The target was a DUF2513 domain-containing protein from Spirochaetota.

Target sequence: MSIEQHTLDSEFELMLDHLALRSKSPKFDIRDIEQELHHLLVYQGQDWVGRGEIKNAEIQGHVYAYQVFLKRWKDKHPENGTS

Starting binder sequence: SKEEKAAKKLEKKIEKIVAEAKKDPKISSAETLRAIMRAGRQELGVSAETIIKLLNKYAKKLPLDKKGKKLLKKYNTPEYLEMLKILQEIKKQQ

Predicted starting complex, target first:
Amino acid sequence: MSIEQHTLDSEFELMLDHLALRSKSPKFDIRDIEQELHHLLVYQGQDWVGRGEIKNAEIQGHVYAYQVFLKRWKDKHPENGTS
Amino acid sequence: SKEEKAAKKLEKKIEKIVAEAKKDPKISSAETLRAIMRAGRQELGVSAETIIKLLNKYAKKLPLDKKGKKLLKKYNTPEYLEMLKILQEIKKQQ
């Protein structure tokens, strides 16, 4: 098992759990999650300066966690009525 | 079928993971279960239900400690199954 794959899996599980807990706060706003995912995707695409494979794995794990969380959220909150 | 071939490939990976865990007493049951799930999450041709089925099949062959039992319970929740399905859909779009 590579350290990169272990990092990705660990960071994914941890971040997904963090988002679940954060979503229970009365200050929670799904638009903040969408904005943070956007910034993560932009940051991920800027790897031309070479931030290393461990950090790239961490970022990929976080991106997956945000994407999974948002999909779950949207499935549970079809606010636009067209579902 | 393509899913049957992928499931056989995944099962062979799981057999190796379990065999290594049995040879090395320093590998915890929780680490073994995580490695099985990681292998399952990498195998996009295998349904989420089949991944969980294979995990449970091989978990029965492990001496599960407290952390391993807790992790196995987590992996068997409907919430985890749904997460796995969503993750597979996201990975297939990339």

All structures and binding outcomes described here were computational predictions, not measurements.

The first variant combined the binder mutations M83L, I86K and L87Y and was strongly disfavored relative to its parent, the starting design. In the parent, these helix 5 residues covered a largely nonpolar target surface: M83 lay against F12, I86 against V68, K71 and R72, and L87 against F12, Y64 and V68. The variant could not be placed reliably on the target. A lysine beside the target's K71 and R72 may have been repelled, although its effect was not isolated.

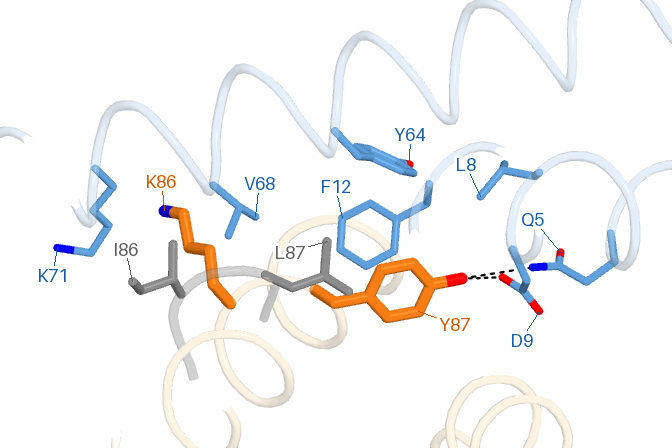
Binder mutations L87Y and I86K near target F12, Y64, V68 and K71, with old side chains in gray, new ones in orange and target residues in blue. Only one of the repeated predictions is pictured each time, with dashes for its possible hydrogen bonds; only those that persist from model to model count as bonds in the text.

K74H, in binder helix 4, was predicted to be damaging. The lysine had formed a salt bridge with target E13, whereas the shorter, mostly neutral histidine found no lasting partner. Binder Y80 also lost its hydrogen bond to E13, and a new one between binder Q42 and target D9 apparently did not compensate.

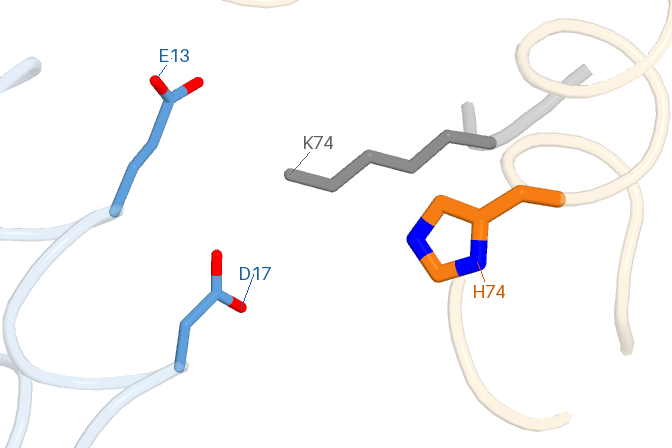
Binder mutation K74H with target E13 and D17.

The calculation strongly disfavored K74R together with L87F. The arginine paired with target D17 instead of E13, which gained a hydrogen bond from binder Y75. The phenylalanine met target F12, Y64 and V68, just as the leucine had. These contacts did not explain so large a penalty.

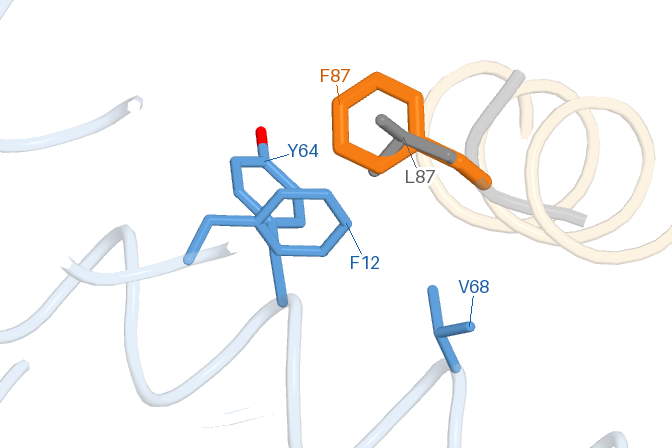
Binder mutation L87F beside target F12, Y64 and V68.

Q42T, I86E and K91E were jointly predicted to be highly damaging. In the parent, binder Q42 touched target Q5, I86 rested on target V68, K71 and R72, and K91 lay against target Y64. No dependable binding mode emerged for the variant. Despite the basic residues nearby, glutamate at position 86 may have been a poor cover for the nonpolar V68.

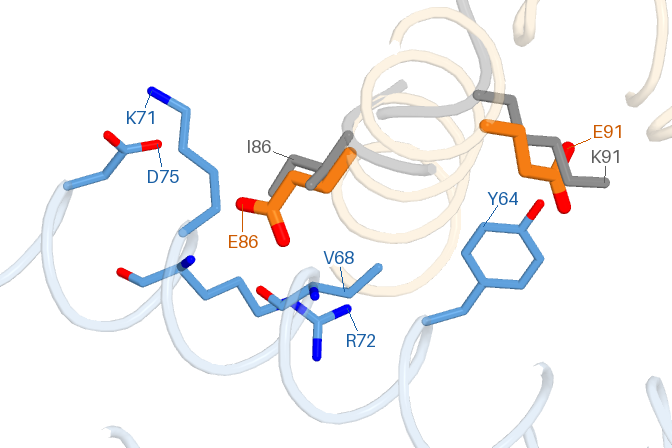
Binder mutations I86E and K91E, overlaid on the parent's pose, near target Y64, V68, K71 and R72.

K74V was disfavored. Valine made no persistent contact with the target, and E13 lost both its salt bridge to binder K74 and its hydrogen bond to binder Y80, although binder Q94 gained packing against target Y64. The resemblance to K74H suggested that a long, positively charged side chain was needed to reach this acidic patch.

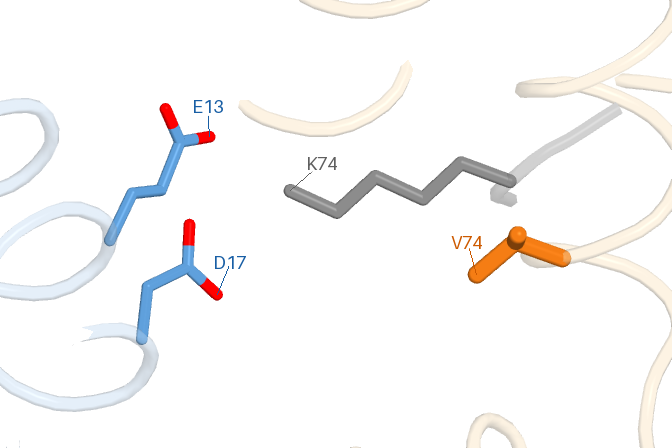
Binder mutation K74V with target E13 and D17.

A variant carrying E79R and Q94M was predicted to be damaging. Binder residue 79 kept its backbone hydrogen bond to target R72 and now also leaned on that residue, but brought a positive charge close to it. In the binder's terminal loop, methionine replaced a hydrogen bond to target Y64 with nonpolar contact. Either the repulsion or the lost bond could have been responsible.

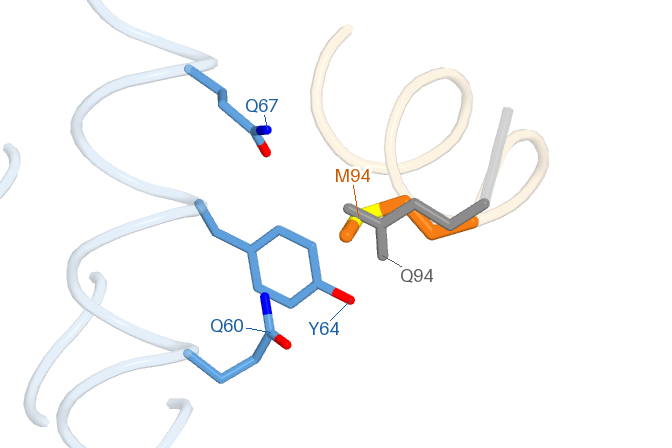
Binder mutation Q94M near target Q60, Y64 and Q67.

The combination of R38Y, R41Y and Q94A was heavily disfavored. On helix 2 of the parent, R38 contacted target M1 and D9, and R41 formed salt bridges with target D9 and E13; binder Q94 was hydrogen-bonded to target Y64. The variant's position on the target was uncertain, plausibly because tyrosines could not supply the charge that complemented D9 and E13.

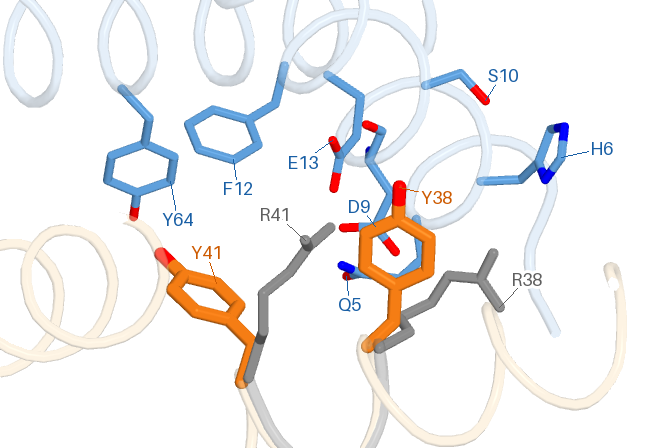
Binder mutations R38Y and R41Y, superimposed on the parent's pose, near target D9, F12 and E13.

Pairing K74I with I86Y was predicted to be severely damaging, and no credible complex was obtained. The first mutation removed the lysine that had bridged to target E13. The second put a large ring where isoleucine had fitted against target V68, K71 and R72, so crowding may have compounded the loss of charge.

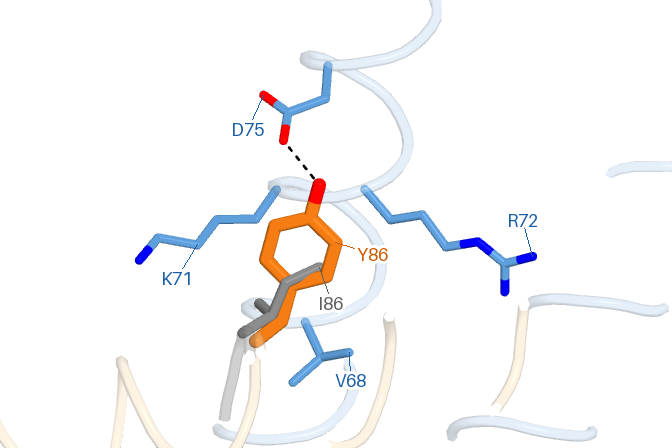
Binder mutation I86Y beside target V68, K71, R72 and D75.

R38Q, R41Q and K74I together were strongly disfavored by the calculation. All of the replaced residues were basic and had contacted target D9, E13 or both, and the variant lacked a well-defined binding mode. Because glutamine can still form hydrogen bonds, the result suggested that polarity alone was no substitute for positive charge opposite this patch.

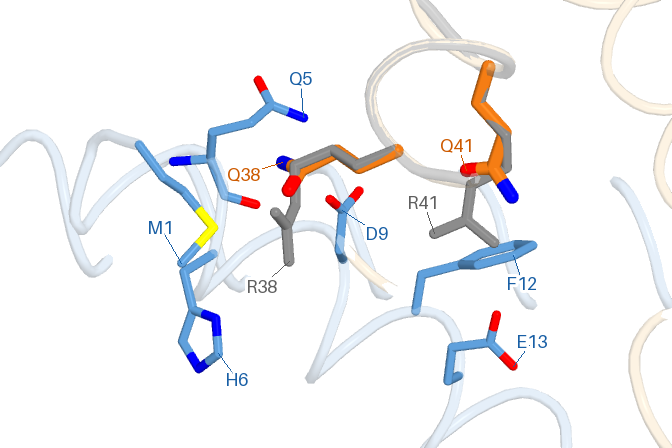
Binder mutations R38Q and R41Q, overlaid on the parent's pose, near target M1, D9 and E13.

R38L with K91L was predicted to be advantageous. Binder L38 retained contact with target M1 and D9 and added Q5, while L91 lay against target Y64, where leucine may have suited the ring better than lysine had. Binder R34 now touched M1 and formed a salt bridge with D9. Binder R41 lost its bridge to target E13, but an unfavorable approach of binder E82 to target D75 also disappeared. The contributions of the two mutations could not be separated, and both were carried forward in the new parent.

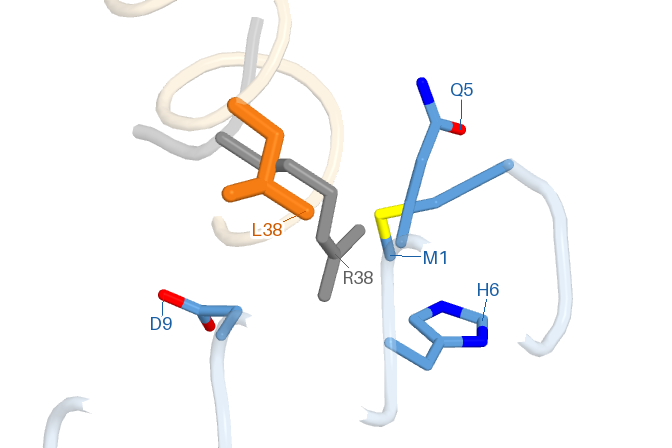
Binder mutation R38L among target M1, Q5, H6 and D9.

On this parent, L87Y alone was disfavored. Tyrosine kept the leucine's contacts with target F12, Y64 and V68, but the interactions of binder helix 2 changed: R41 gained target F12 and E13, while R34 and L38 no longer packed against target D9. This mixed exchange offered no clear reason for the outcome.

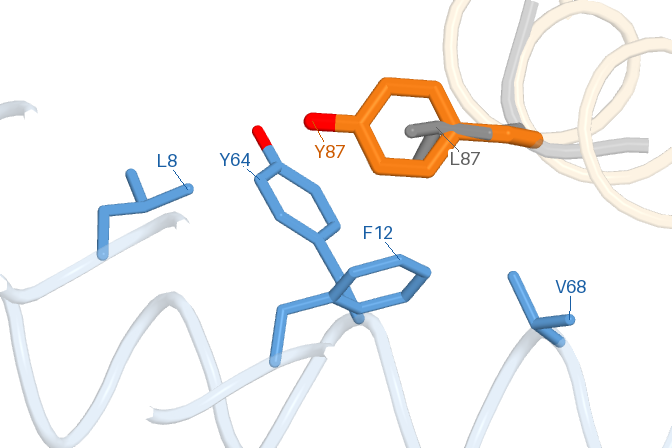
Binder mutation L87Y with target L8, F12, Y64 and V68.

The double truncation L87A and L91A was predicted to be highly damaging. Both leucines had contacted target Y64, and L87 had also covered target F12 and V68. The variant could not be positioned with confidence, probably because alanine's methyl group was too small to bury this hydrophobic surface.

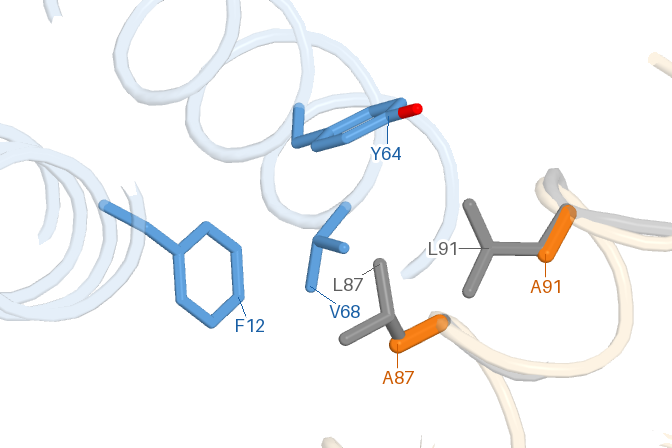
Binder mutations L87A and L91A, placed on the parent's pose, opposite target F12, Y64 and V68.

The calculation heavily disfavored I90V combined with L91D and gave no reliable arrangement of the two chains. Binder I90 had rested on target Q67 and V68, and L91 on target Y64. Valine shortened the first side chain, while aspartate introduced a charge that is costly to bury against an aromatic ring. Either change may have contributed.

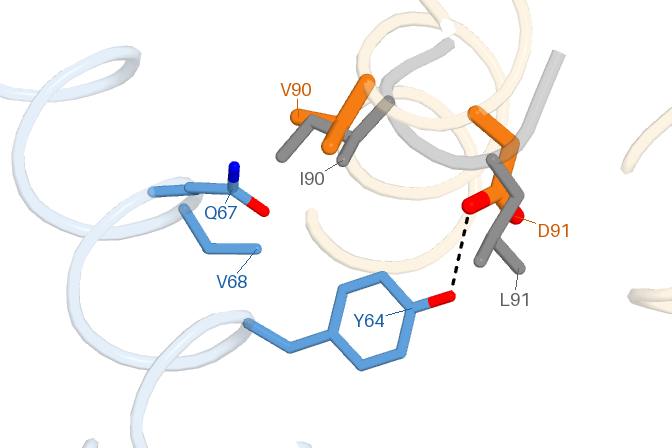
Binder mutations I90V and L91D near target Y64, Q67 and V68.

R34D was predicted to be severely damaging on its own. The arginine had touched target M1 and paired with target D9, and after the charge reversal the binder had no trustworthy placement. Repulsion between the new aspartate and D9 was a likely cause.

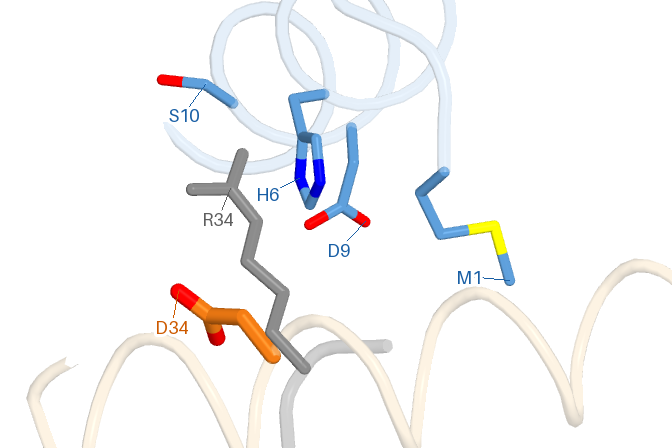
Binder mutation R34D near target M1, H6, D9 and S10.

A variant with R34A and I90N was strongly disfavored. Alanine removed the side chain that had bridged to target D9, and asparagine put a polar amide where isoleucine had covered target Q67 and V68. The complex was poorly defined, and the lost charge could not be distinguished from the lost nonpolar contact as the cause.

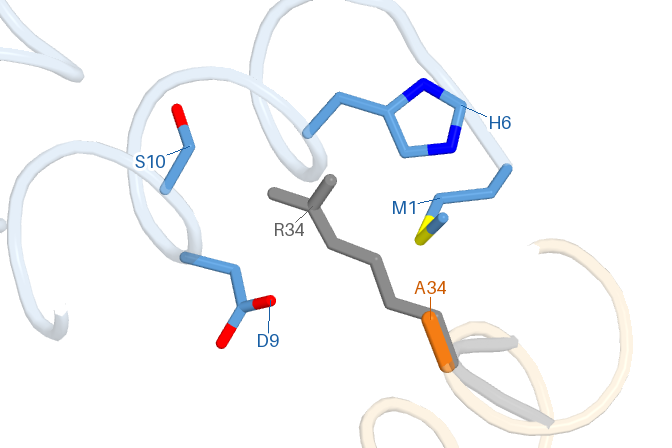
Binder mutation R34A, overlaid on the parent's pose, near target M1, H6 and D9.

L38R, M83D and L87W together were favored by the calculation. Whereas binder M83 had touched target F12, D83 lay against target L16, V68 and R72 and formed a salt bridge with R72, which may have offset the cost of placing a charge there. Binder W87 contacted target F12 and Y64 but, unlike the leucine, not V68. The restored R38 met target H6 and D9. Elsewhere on helix 2, R34 lost its contacts, R41 gained packing on F12 and a salt bridge with target E13, and Q42 hydrogen-bonded to D9. No single mutation could be credited, and all three passed into the new parent.

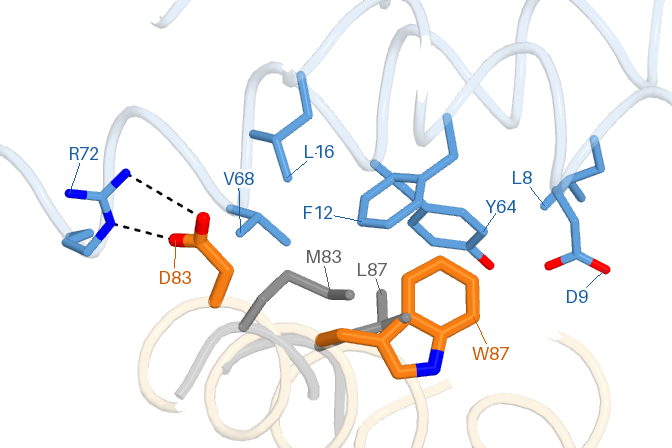
Binder mutations L87W and M83D with target F12, L16, Y64, V68 and R72.

L91Y was predicted to be highly damaging. Leucine had sat against target Y64, which the tyrosine only grazed, although binder Y80 gained a hydrogen bond to target E13 and binder Q94 gained contact with Y64. A rigid ring may have fitted here less well than an aliphatic chain, but the contacts did not fully account for the size of the effect.

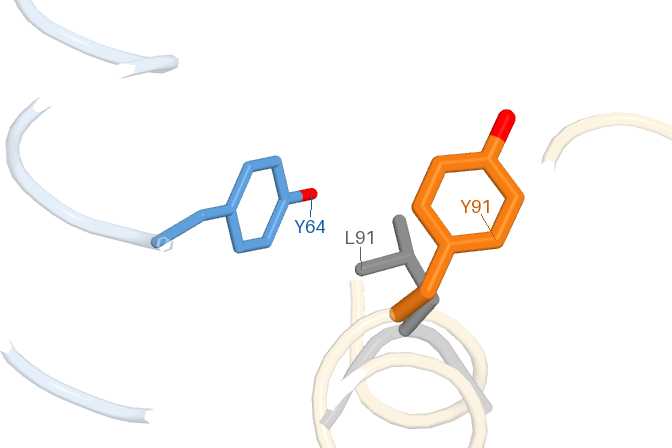
Binder mutation L91Y beside target Y64.

Introducing R41W, I86F and Q94W was strongly disfavored, and no convincing bound structure resulted. In the parent, R41 had bridged target D9 and E13 while lying against F12, I86 had contacted target V68, K71 and R72, and Q94 had only brushed target Y64. Loss of the arginine's charge, the bulk of the new rings, or both may have disrupted the interface.

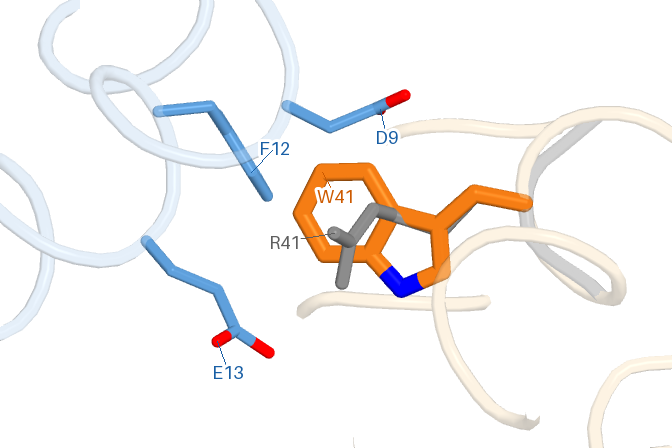
Binder mutation R41W, superimposed on the parent's pose, near target D9, F12 and E13.

Y80K was predicted to be advantageous. The parent's tyrosine made only marginal contact with target E13, whereas the lysine formed a salt bridge with target D17. Extending charge pairing along the acidic patch appeared to outweigh the loss of the hydrogen bond between binder Q42 and target D9, and the mutation was retained.

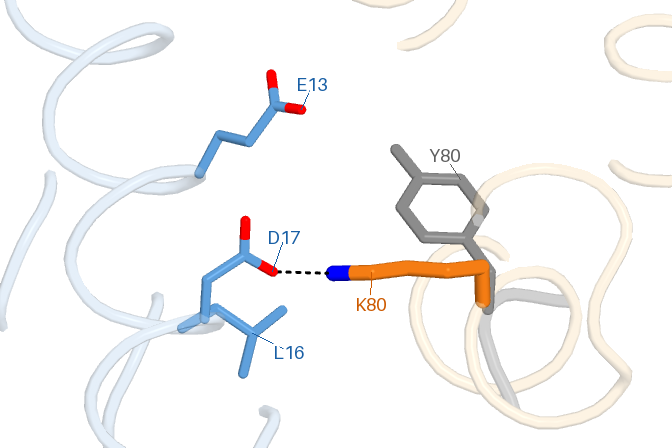
Binder mutation Y80K with target E13, L16 and D17.

The Y80K variant was the best design overall. It differed from the start by Y80K, M83D, L87W and K91L, was strongly favored over it, and had a confidently predicted interface.

Final binder sequence: SKEEKAAKKLEKKIEKIVAEAKKDPKISSAETLRAIMRAGRQELGVSAETIIKLLNKYAKKLPLDKKGKKLLKKYNTPEKLEDLKIWQEILKQQ

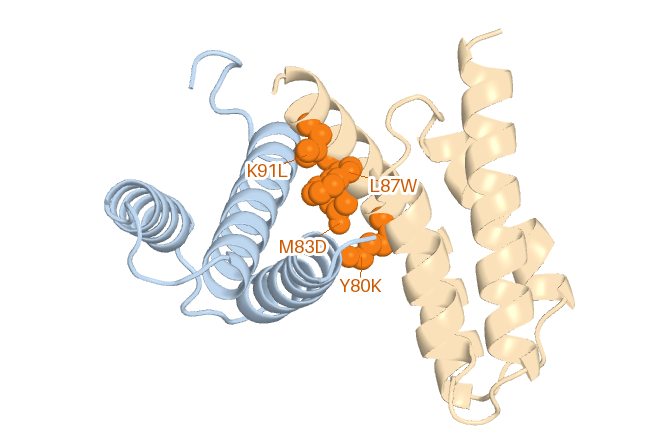
The whole final complex, with the target in pale blue, the binder in pale orange and side chains that differ from the start as orange spheres.

Taken together, the predictions favored long, positively charged side chains opposite the target's acidic D9, E13 and D17. In the final binder, R41 bridged D9 and E13, K74 and K80 paired with D17, R38 lay against D9 and hydrogen-bonded to target H6, and Y75 hydrogen-bonded to E13. Variants that removed several of these charges were strongly disfavored, as was aspartate at binder position 34, and histidine or valine at 74 carried a smaller penalty. Position 38 was more permissive, accepting leucine alongside K91L in a variant where binder R34 engaged D9.

Against target F12, Y64 and V68, the predictions favored substantial nonpolar side chains on binder helix 5: isoleucine at 86 and 90, leucine at 91, and leucine or tryptophan at 87. Tryptophan was tested only together with arginine at 38 and aspartate at 83, the latter pairing with target R72, so it did not establish a general preference for rings. Indeed, tyrosine at 87 or 91 was disfavored on its own. On the weaker evidence of combined mutations, the predictions also argued against shrinking the side chains at 87, 90 and 91, placing charged or aromatic residues at 86, and introducing a polar residue at 90 or an acidic one at 91.